# Fitting a nanobody to Escherichia coli YfcZ

The starting nanobody covered a largely helical surface of the UPF0381 protein YfcZ, where exposed hydrophobic side chains lay between a glutamate and an arginine. All structures and binding outcomes here came from computation, not experiment.

Target sequence: MSKCSADETPVCCCMDVGTIMDNSDCTASYSRVFANRAEAEQTLAALTEKARSVESEPCKITPTFTEESDGVRLDIDFTFACEAEMLIFQLGLR

Starting binder: QVQLVESGGGLVQPGGSLRLSCAASGRSFSNYNMNWVRQPPGKGLEWVSGISSINGTPTYADSVEGRFTIIRDNDKKMVYLQMTSLKTEDTAVYYCARTQHGSRSDAYEGQGTQVTVSS

Here is the predicted structure of the unmutated complex.
């Protein structure tokens, strides 16, 4: 799913990012344990807003909440249309 | 740790040319895609160009295609951005950047080099 569907146009910025078998090239991952669900949801909302600010096409955002003994673990995958958007997103998280 | 050091920025007139350099440290430089990104005054980061680690294929943002050329030299661990036909809207701090291979949560960039295109 990392293939840019706009190969037919000059605006596509997808590029090959390493080995040919790594189709998660445009996916950034986030994982953190929070004290409670509300804090995890606040962080998800903030990160979603950041992803929306850099996307040229809708970024696929896949969150998972897992109850653990000492909190709630939030795992998020952000799949962008191309590596350039993913890179800008990752640089913005610092 | 990886370190990236940009250089070659400066003041040029519209229509002028400038070549930026990025010196990389660390192991396995040849395994990473390398990119140039820029930050115009008062704006966010904008991707400019990238070059594939697999086959050396360059890619460019529409705004710079035909004017900028990205080049990598794996032996010297260098990436270059040859800029021609510069415009005032190319004014920005330019950063050399890559993603961390095997980790999707981190990216690396240098300190940046200023390019100012002005009469």
């Amino acid at each position: 799913m990392s293939k840019c569907s706009a190969d037919e146009t000059p605006v596509c910025c997808c590029m090959d990012v390493g080995t040919i078998m790594d189709n998660s090239d445009c996916t950034a991952s986030y994982s953190r344990v929070f004290a409670n669900r509300a804090e995890a949801e606040q962080t998800l909302a903030a990160l979603t807003e950041k992803a929306r600010s850099v996307e040229s096409e809708p970024c696929k955002i896949t969150p998972t909440f897992t109850e653990e003994s000492d909190g709630v673990r939030l795992d998020i995958d952000f799949t962008f249309a191309c590596e350039a958007e993913m890179l800008i997103f990752q640089l913005g998280l610092r | 740790q990886v370190q990236l050091v940009e250089s070659g920025g400066g003041l040029v007139q519209p229509g002028g040319s400038l070549r930026l350099s990025c010196a990389a440290s660390g192991r396995s430089f040849s395994n990473y895609n390398m990119n140039w990104v820029r930050q115009p005054p008062g704006k966010g980061l904008e991707w400019v160009s990238g070059i594939s680690s697999i086959n050396g294929t360059p890619t460019y943002a529409d705004s710079v295609e035909g004017r900028f050329t990205i080049i990598r030299d794996n032996d010297k661990k260098m990436v270059y951005l040859q800029m021609t036909s510069l415009k005032t809207e190319d004014t920005a701090v330019y950063y050399c950047a890559r993603t961390q291979h095997g980790s999707r949560s981190d990216a690396y960039e240098g300190q940046g080099t200023q390019v100012t295109v002005s009469s």

The binder's Asn35, Val37, Leu45, Trp47, Ala97, Thr99 and Ala107 covered a strip centred on target Leu87, Ile88 and Leu91. At one end, binder Asn33 hydrogen-bonded to target Glu83; at the other, binder Glu109 formed a salt bridge with target Arg94. Below, residues belong to the binder unless assigned to the target.

## Mutant 1

Asn33→Asp, Pro58→Lys and Ala107→Val left the predicted hold on the target about as it was. The pose shifted, and Val107 gained a backbone hydrogen bond to target Arg94. However, Asp33 lost the hydrogen bond to target Glu83 and brought like charges together. These effects may have cancelled, and the starting design was retained.

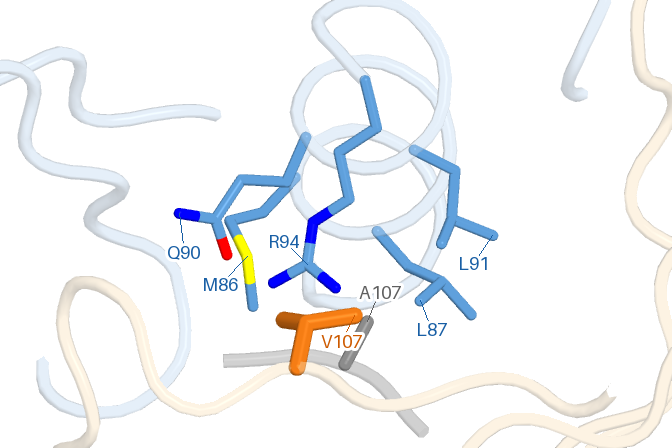
Ala107→Val beside target Gln90, Leu91 and Arg94, with the old side chain gray, the new one orange and target residues blue. Only one of the repeated predictions is pictured each time, with dashes for its possible hydrogen bonds; only those that persist from model to model count as bonds in the text.

## Mutant 2

Grafting Gln100→Gly, Ser103→Lys and Ala107→Val onto the starting design slightly improved its modelled grip. Valine kept alanine's contacts, reached target Leu87 and again made a backbone hydrogen bond to target Arg94. Its larger hydrophobic surface plausibly suited the helix, although no edit was tested alone. Gly100 made no lasting contact, and Lys103 only grazed the target. All three edits were carried forward.

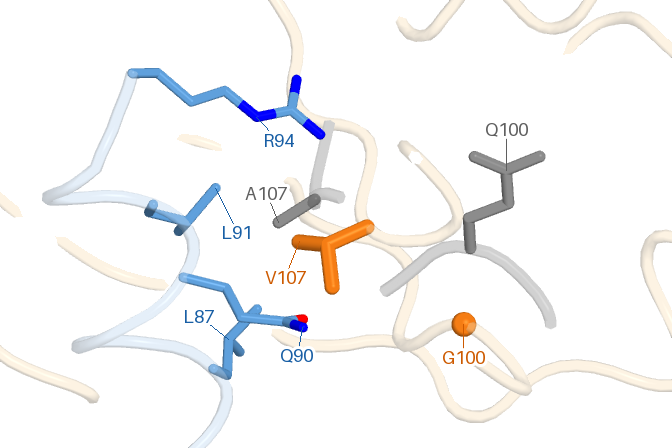
Ala107→Val and Gln100→Gly, with target Leu87, Gln90, Leu91 and Arg94.

## Mutant 3

Computation placed Ser52→Lys, Ser53→Gly and Arg104→Gly slightly above the best design so far. Arg104 had made no stable contact, but in the shifted pose Gly104 and Lys103 paired their backbones with those of target Thr27 and Ser24, respectively. The Gly102 backbone also bonded to target Asp25. Glycine's flexibility may have let the loop settle there, while positions 52 and 53 remained unengaged. The edits were kept.

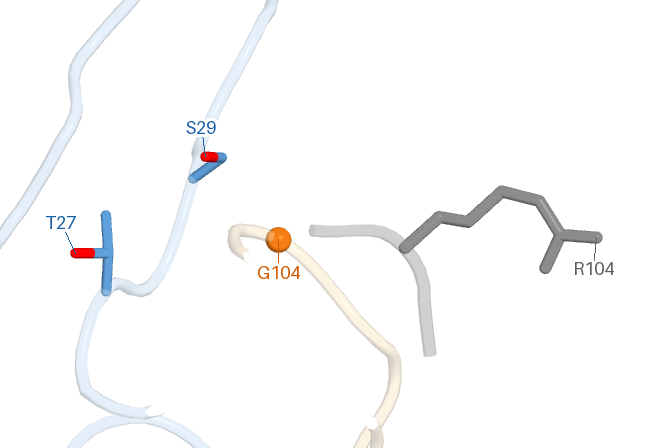
Arg104→Gly near target Thr27 and Ser29, with the old binder laid onto the new pose.

## Mutant 4

After Asn33→Asp, Thr57→Ala and His101→Gly, the binder was predicted to hold on more tightly than the best design so far. The edited residues explained little: Ala57 made no lasting contact, Gly101 only brushed target Asp25 as histidine had, and Asp33 gave up a hydrogen bond while sitting close to target Asp25 and Glu83.

The benefit may have been indirect. Target Glu83 gained a salt bridge from Lys52 and a hydrogen bond from the Gly100 backbone, while Thr99 packed against target Met86. This mutant became the best design so far.

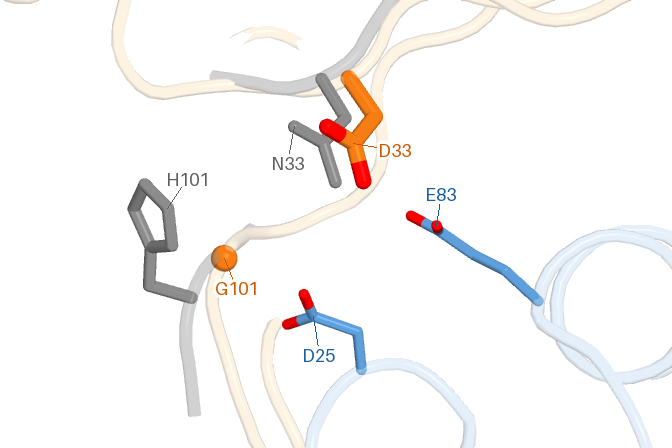
Asn33→Asp and His101→Gly, with target Asp25 and Glu83.

## Mutant 5

For Asp33→Asn, Ile54→Ser and Lys103→Ser, computed binding was slightly weaker. Lys103 had supplied a backbone hydrogen bond, packing and a salt bridge to target Asp77, whereas the short serine merely skimmed the surface. Asn33 recovered its hydrogen bond to target Glu83, but Lys52 lost its salt bridge there. The losses apparently outweighed the gain, and the edits were dropped.

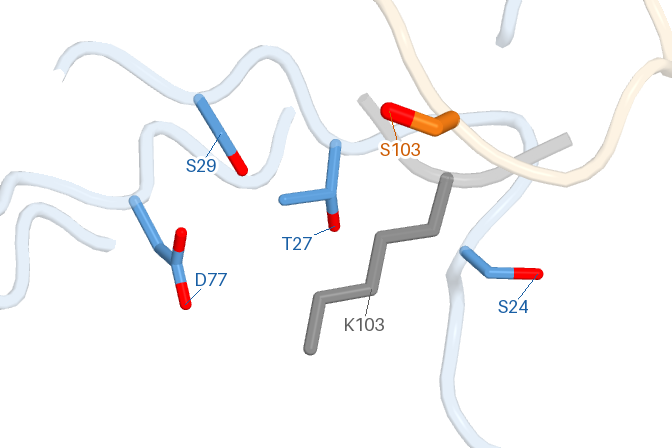
Lys103→Ser, with target Ser24, Thr27, Ser29 and Asp77.

## Mutant 6

Next to the best design so far, the mutant with Asp33→Tyr, Asn35→Trp and Lys103→His was predicted to bind far worse. No reliable pose emerged, so its contacts were unknown. Asn35 had rested against target Leu87, and large rings at positions 33 and 35 may have crowded the helix. None of the edits was kept.

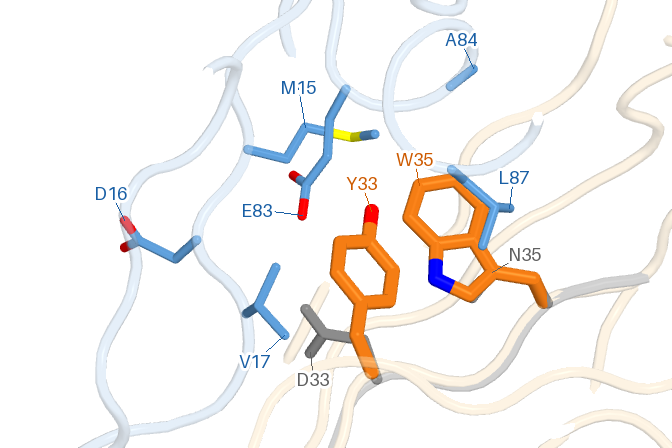
Asp33→Tyr and Asn35→Trp with target Met15, Glu83 and Leu87, the old binder overlaid on the new pose.

## Mutant 7

Lys52→Arg, Thr99→Met and Gly100→Ala left the predicted hold far looser and were discarded. All three replaced residues had engaged target Glu83, and methionine lacks threonine's hydrogen-bonding hydroxyl. Disruption of that polar cluster was a plausible cause, but the binder could not be placed with confidence.

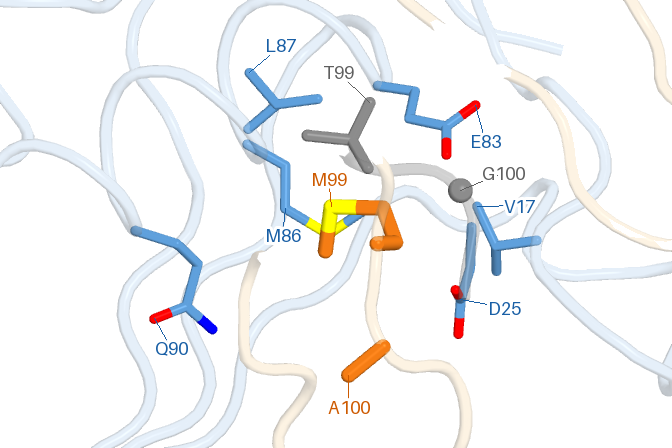
Thr99→Met and Gly100→Ala, with target Asp25, Glu83, Met86 and Leu87.

## Mutant 8

Introducing Ala57→Leu, Thr59→Phe and Gly100→Tyr loosened the modelled grip. Position 59 moved from target Val11 to target Met15, and Tyr100 lay against target Met21 in place of glycine's backbone bond to target Glu83. In the shifted pose, Thr99 also lost packing against target Glu83 and Met86. The new methionine contacts seemed a poor exchange, and the edits were rejected.

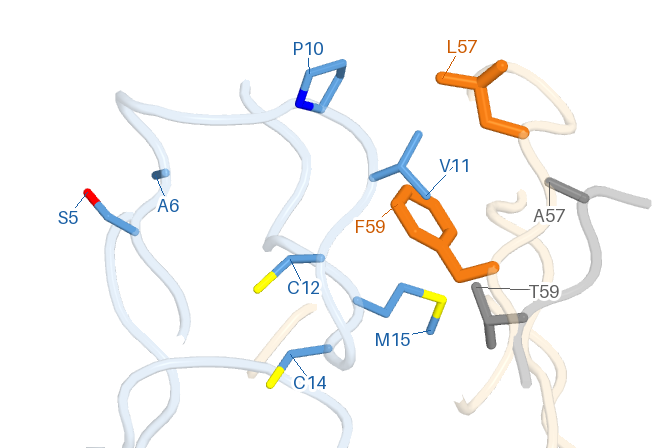
Thr59→Phe and Ala57→Leu, with target Pro10, Val11 and Met15.

## Mutant 9

The prediction put Asn31→Tyr, Asp33→Asn and Pro58→Lys about level with the best design so far, which stayed in place. Positions 31 and 58 made no persistent contact before or after. Asn33 again hydrogen-bonded to target Glu83 as the Lys52 salt bridge disappeared, suggesting that the two arrangements served that carboxylate comparably.

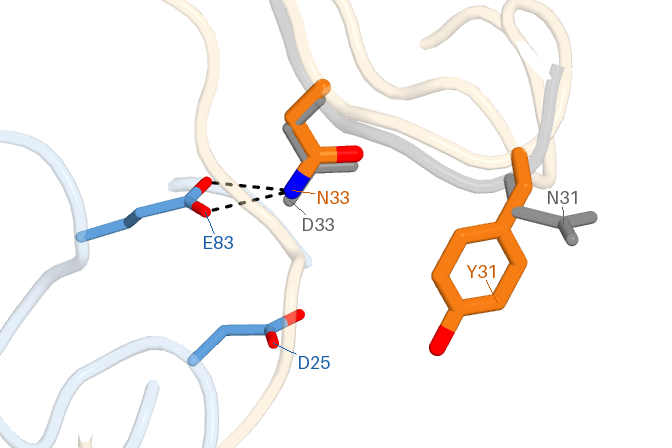
Asp33→Asn and Asn31→Tyr, with target Asp25 and Glu83.

## Mutant 10

After Lys52→Gln, Ile54→Asn and Thr99→Arg, the binder was expected to hold on more loosely. Neutral Gln52 bonded to the backbone of target Val17, while the long Arg99 reached target Asp22 and Asn23 in a shifted pose. Both positions gave up their polar bonds to target Glu83, which probably mattered more than the replacements. The edits were not retained.

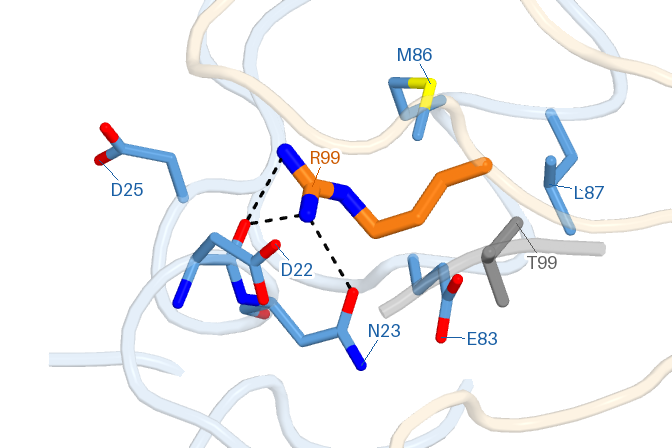
Thr99→Arg with target Asp22, Asn23 and Glu83, the old binder overlaid on the new pose.

## Mutant 11

For Gly53→Ser, Gly100→Gln and Lys103→Ser, computed binding was far weaker. Gln100 lost the backbone bond to target Glu83, Ser103 lost lysine's bonds to target Ser24 and Asp77, and Thr99 lost packing as the pose moved. Mutant 5 had carried Ser103 with only a slight penalty, so replacing one or both glycines probably added to the damage. The mutant was set aside.

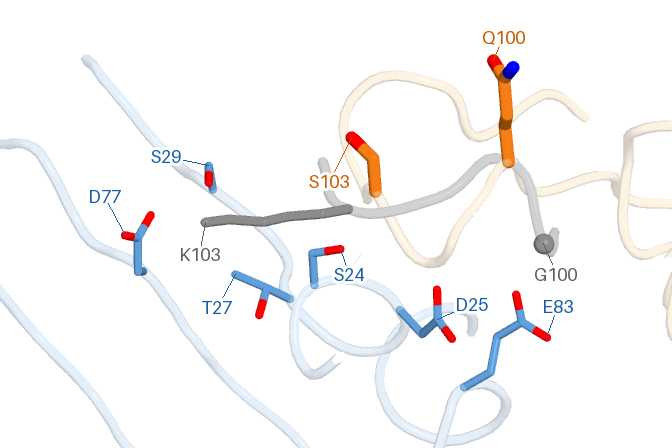
Lys103→Ser and Gly100→Gln, with target Ser24, Thr27, Asp77 and Glu83.

## Mutant 12

Compared with the best design so far, the Asp33→His, Gly102→Tyr and Val107→Glu mutant bound far worse in the prediction and was dropped. No dependable pose was available to explain why. Glutamate may have been unwelcome where valine had covered target Met86, Leu87 and Leu91, and tyrosine may have obstructed the loop's approach to target Asp25.

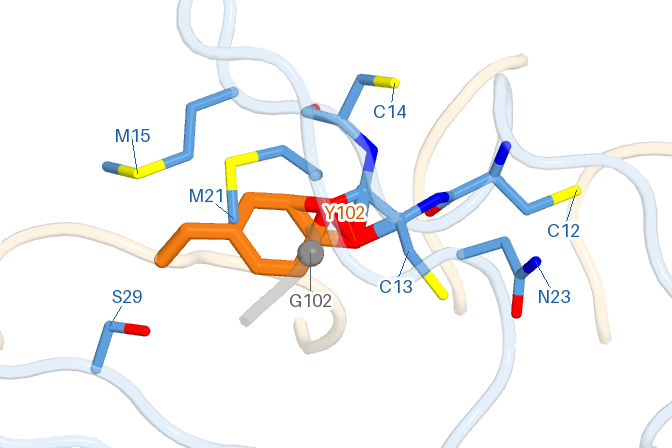
Gly102→Tyr with target Met15, Met21 and Asn23, the old binder overlaid on the new pose.

## Mutant 13

Ala57→Phe, Gly100→Arg and Gly102→Val made the modelled hold much looser. Despite its complementary charge, Arg100 only grazed target Asp25 and Glu83. Val102 still hydrogen-bonded through its backbone, and Phe57 reached target Met15. However, the shifted pose cost Thr99 its packing against target Met86 and Leu87, and Lys103 its backbone pairing with target Ser24. Added bulk may have displaced the loop, and the edits were discarded.

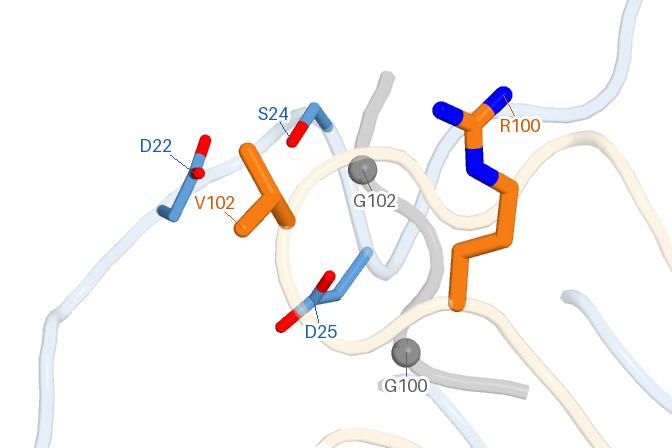
Gly102→Val and Gly100→Arg with target Asp22, Ser24 and Asp25, the old binder overlaid on the new pose.

## Mutant 14

Grafting Asn35→Leu, Gly102→Tyr and Lys103→Tyr onto the best design so far greatly weakened its predicted grip. The pose was too uncertain to interpret, although tyrosine could not have reproduced the Lys103 salt bridge to target Asp77. Every mutant replacing Gly102 had now fared far worse, always alongside other edits. These edits were also left behind.

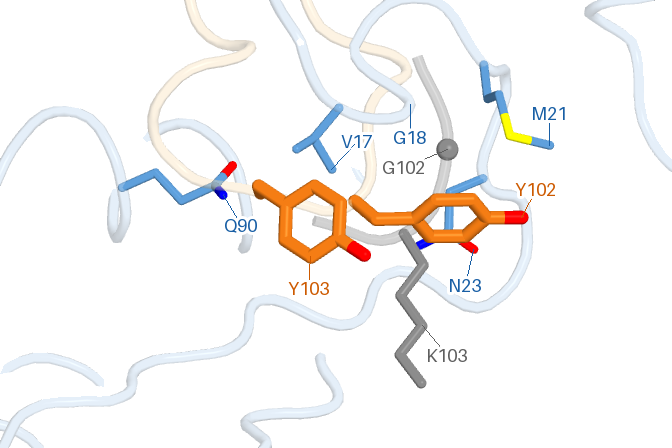
Lys103→Tyr and Gly102→Tyr with target Val17, Met21 and Asn23, the old binder overlaid on the new pose.

## What the target wants from a binder

Mutant 4, which also carried the edits of mutants 2 and 3, was the best overall. It was predicted to bind far better than the starting design, with moderate confidence in its modelled interface.

Final binder: QVQLVESGGGLVQPGGSLRLSCAASGRSFSNYDMNWVRQPPGKGLEWVSGIKGINGAPTYADSVEGRFTIIRDNDKKMVYLQMTSLKTEDTAVYYCARTGGGKGSDVYEGQGTQVTVSS

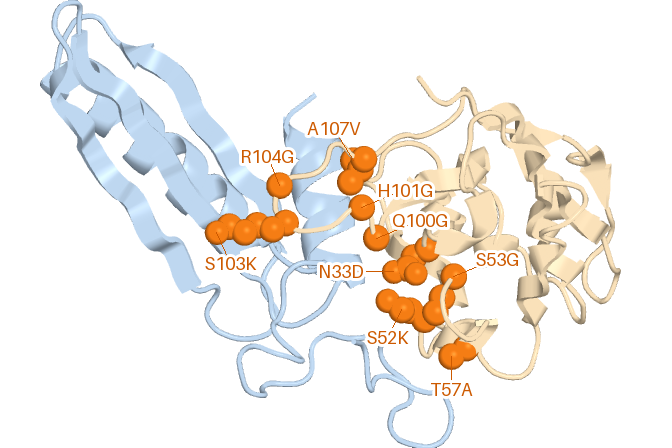
The final complex, with the target pale blue, the binder pale orange and side chains that differ from the start as orange spheres.

The predictions favored hydrophobic cover for the target helix from Val37, Leu45, Trp47, Ala97 and Val107, with the compact Asn35 beside target Leu87. They also favored partners for the surrounding charges: Thr99, the Gly100 backbone and either Lys52 or Asn33 for target Glu83, Lys103 for target Asp77, and Glu109 for target Arg94. Target Ser24, Asp25 and Thr27 were best met by the backbone of a glycine-rich loop spanning positions 100 to 104.

Because edits came in groups, individual preferences remained inferences. On that basis, the predictions favored avoiding larger residues at positions 99, 100 and 102, aromatic rings at 33 and 35, a negative charge at 107, and loss of the lysine at 103.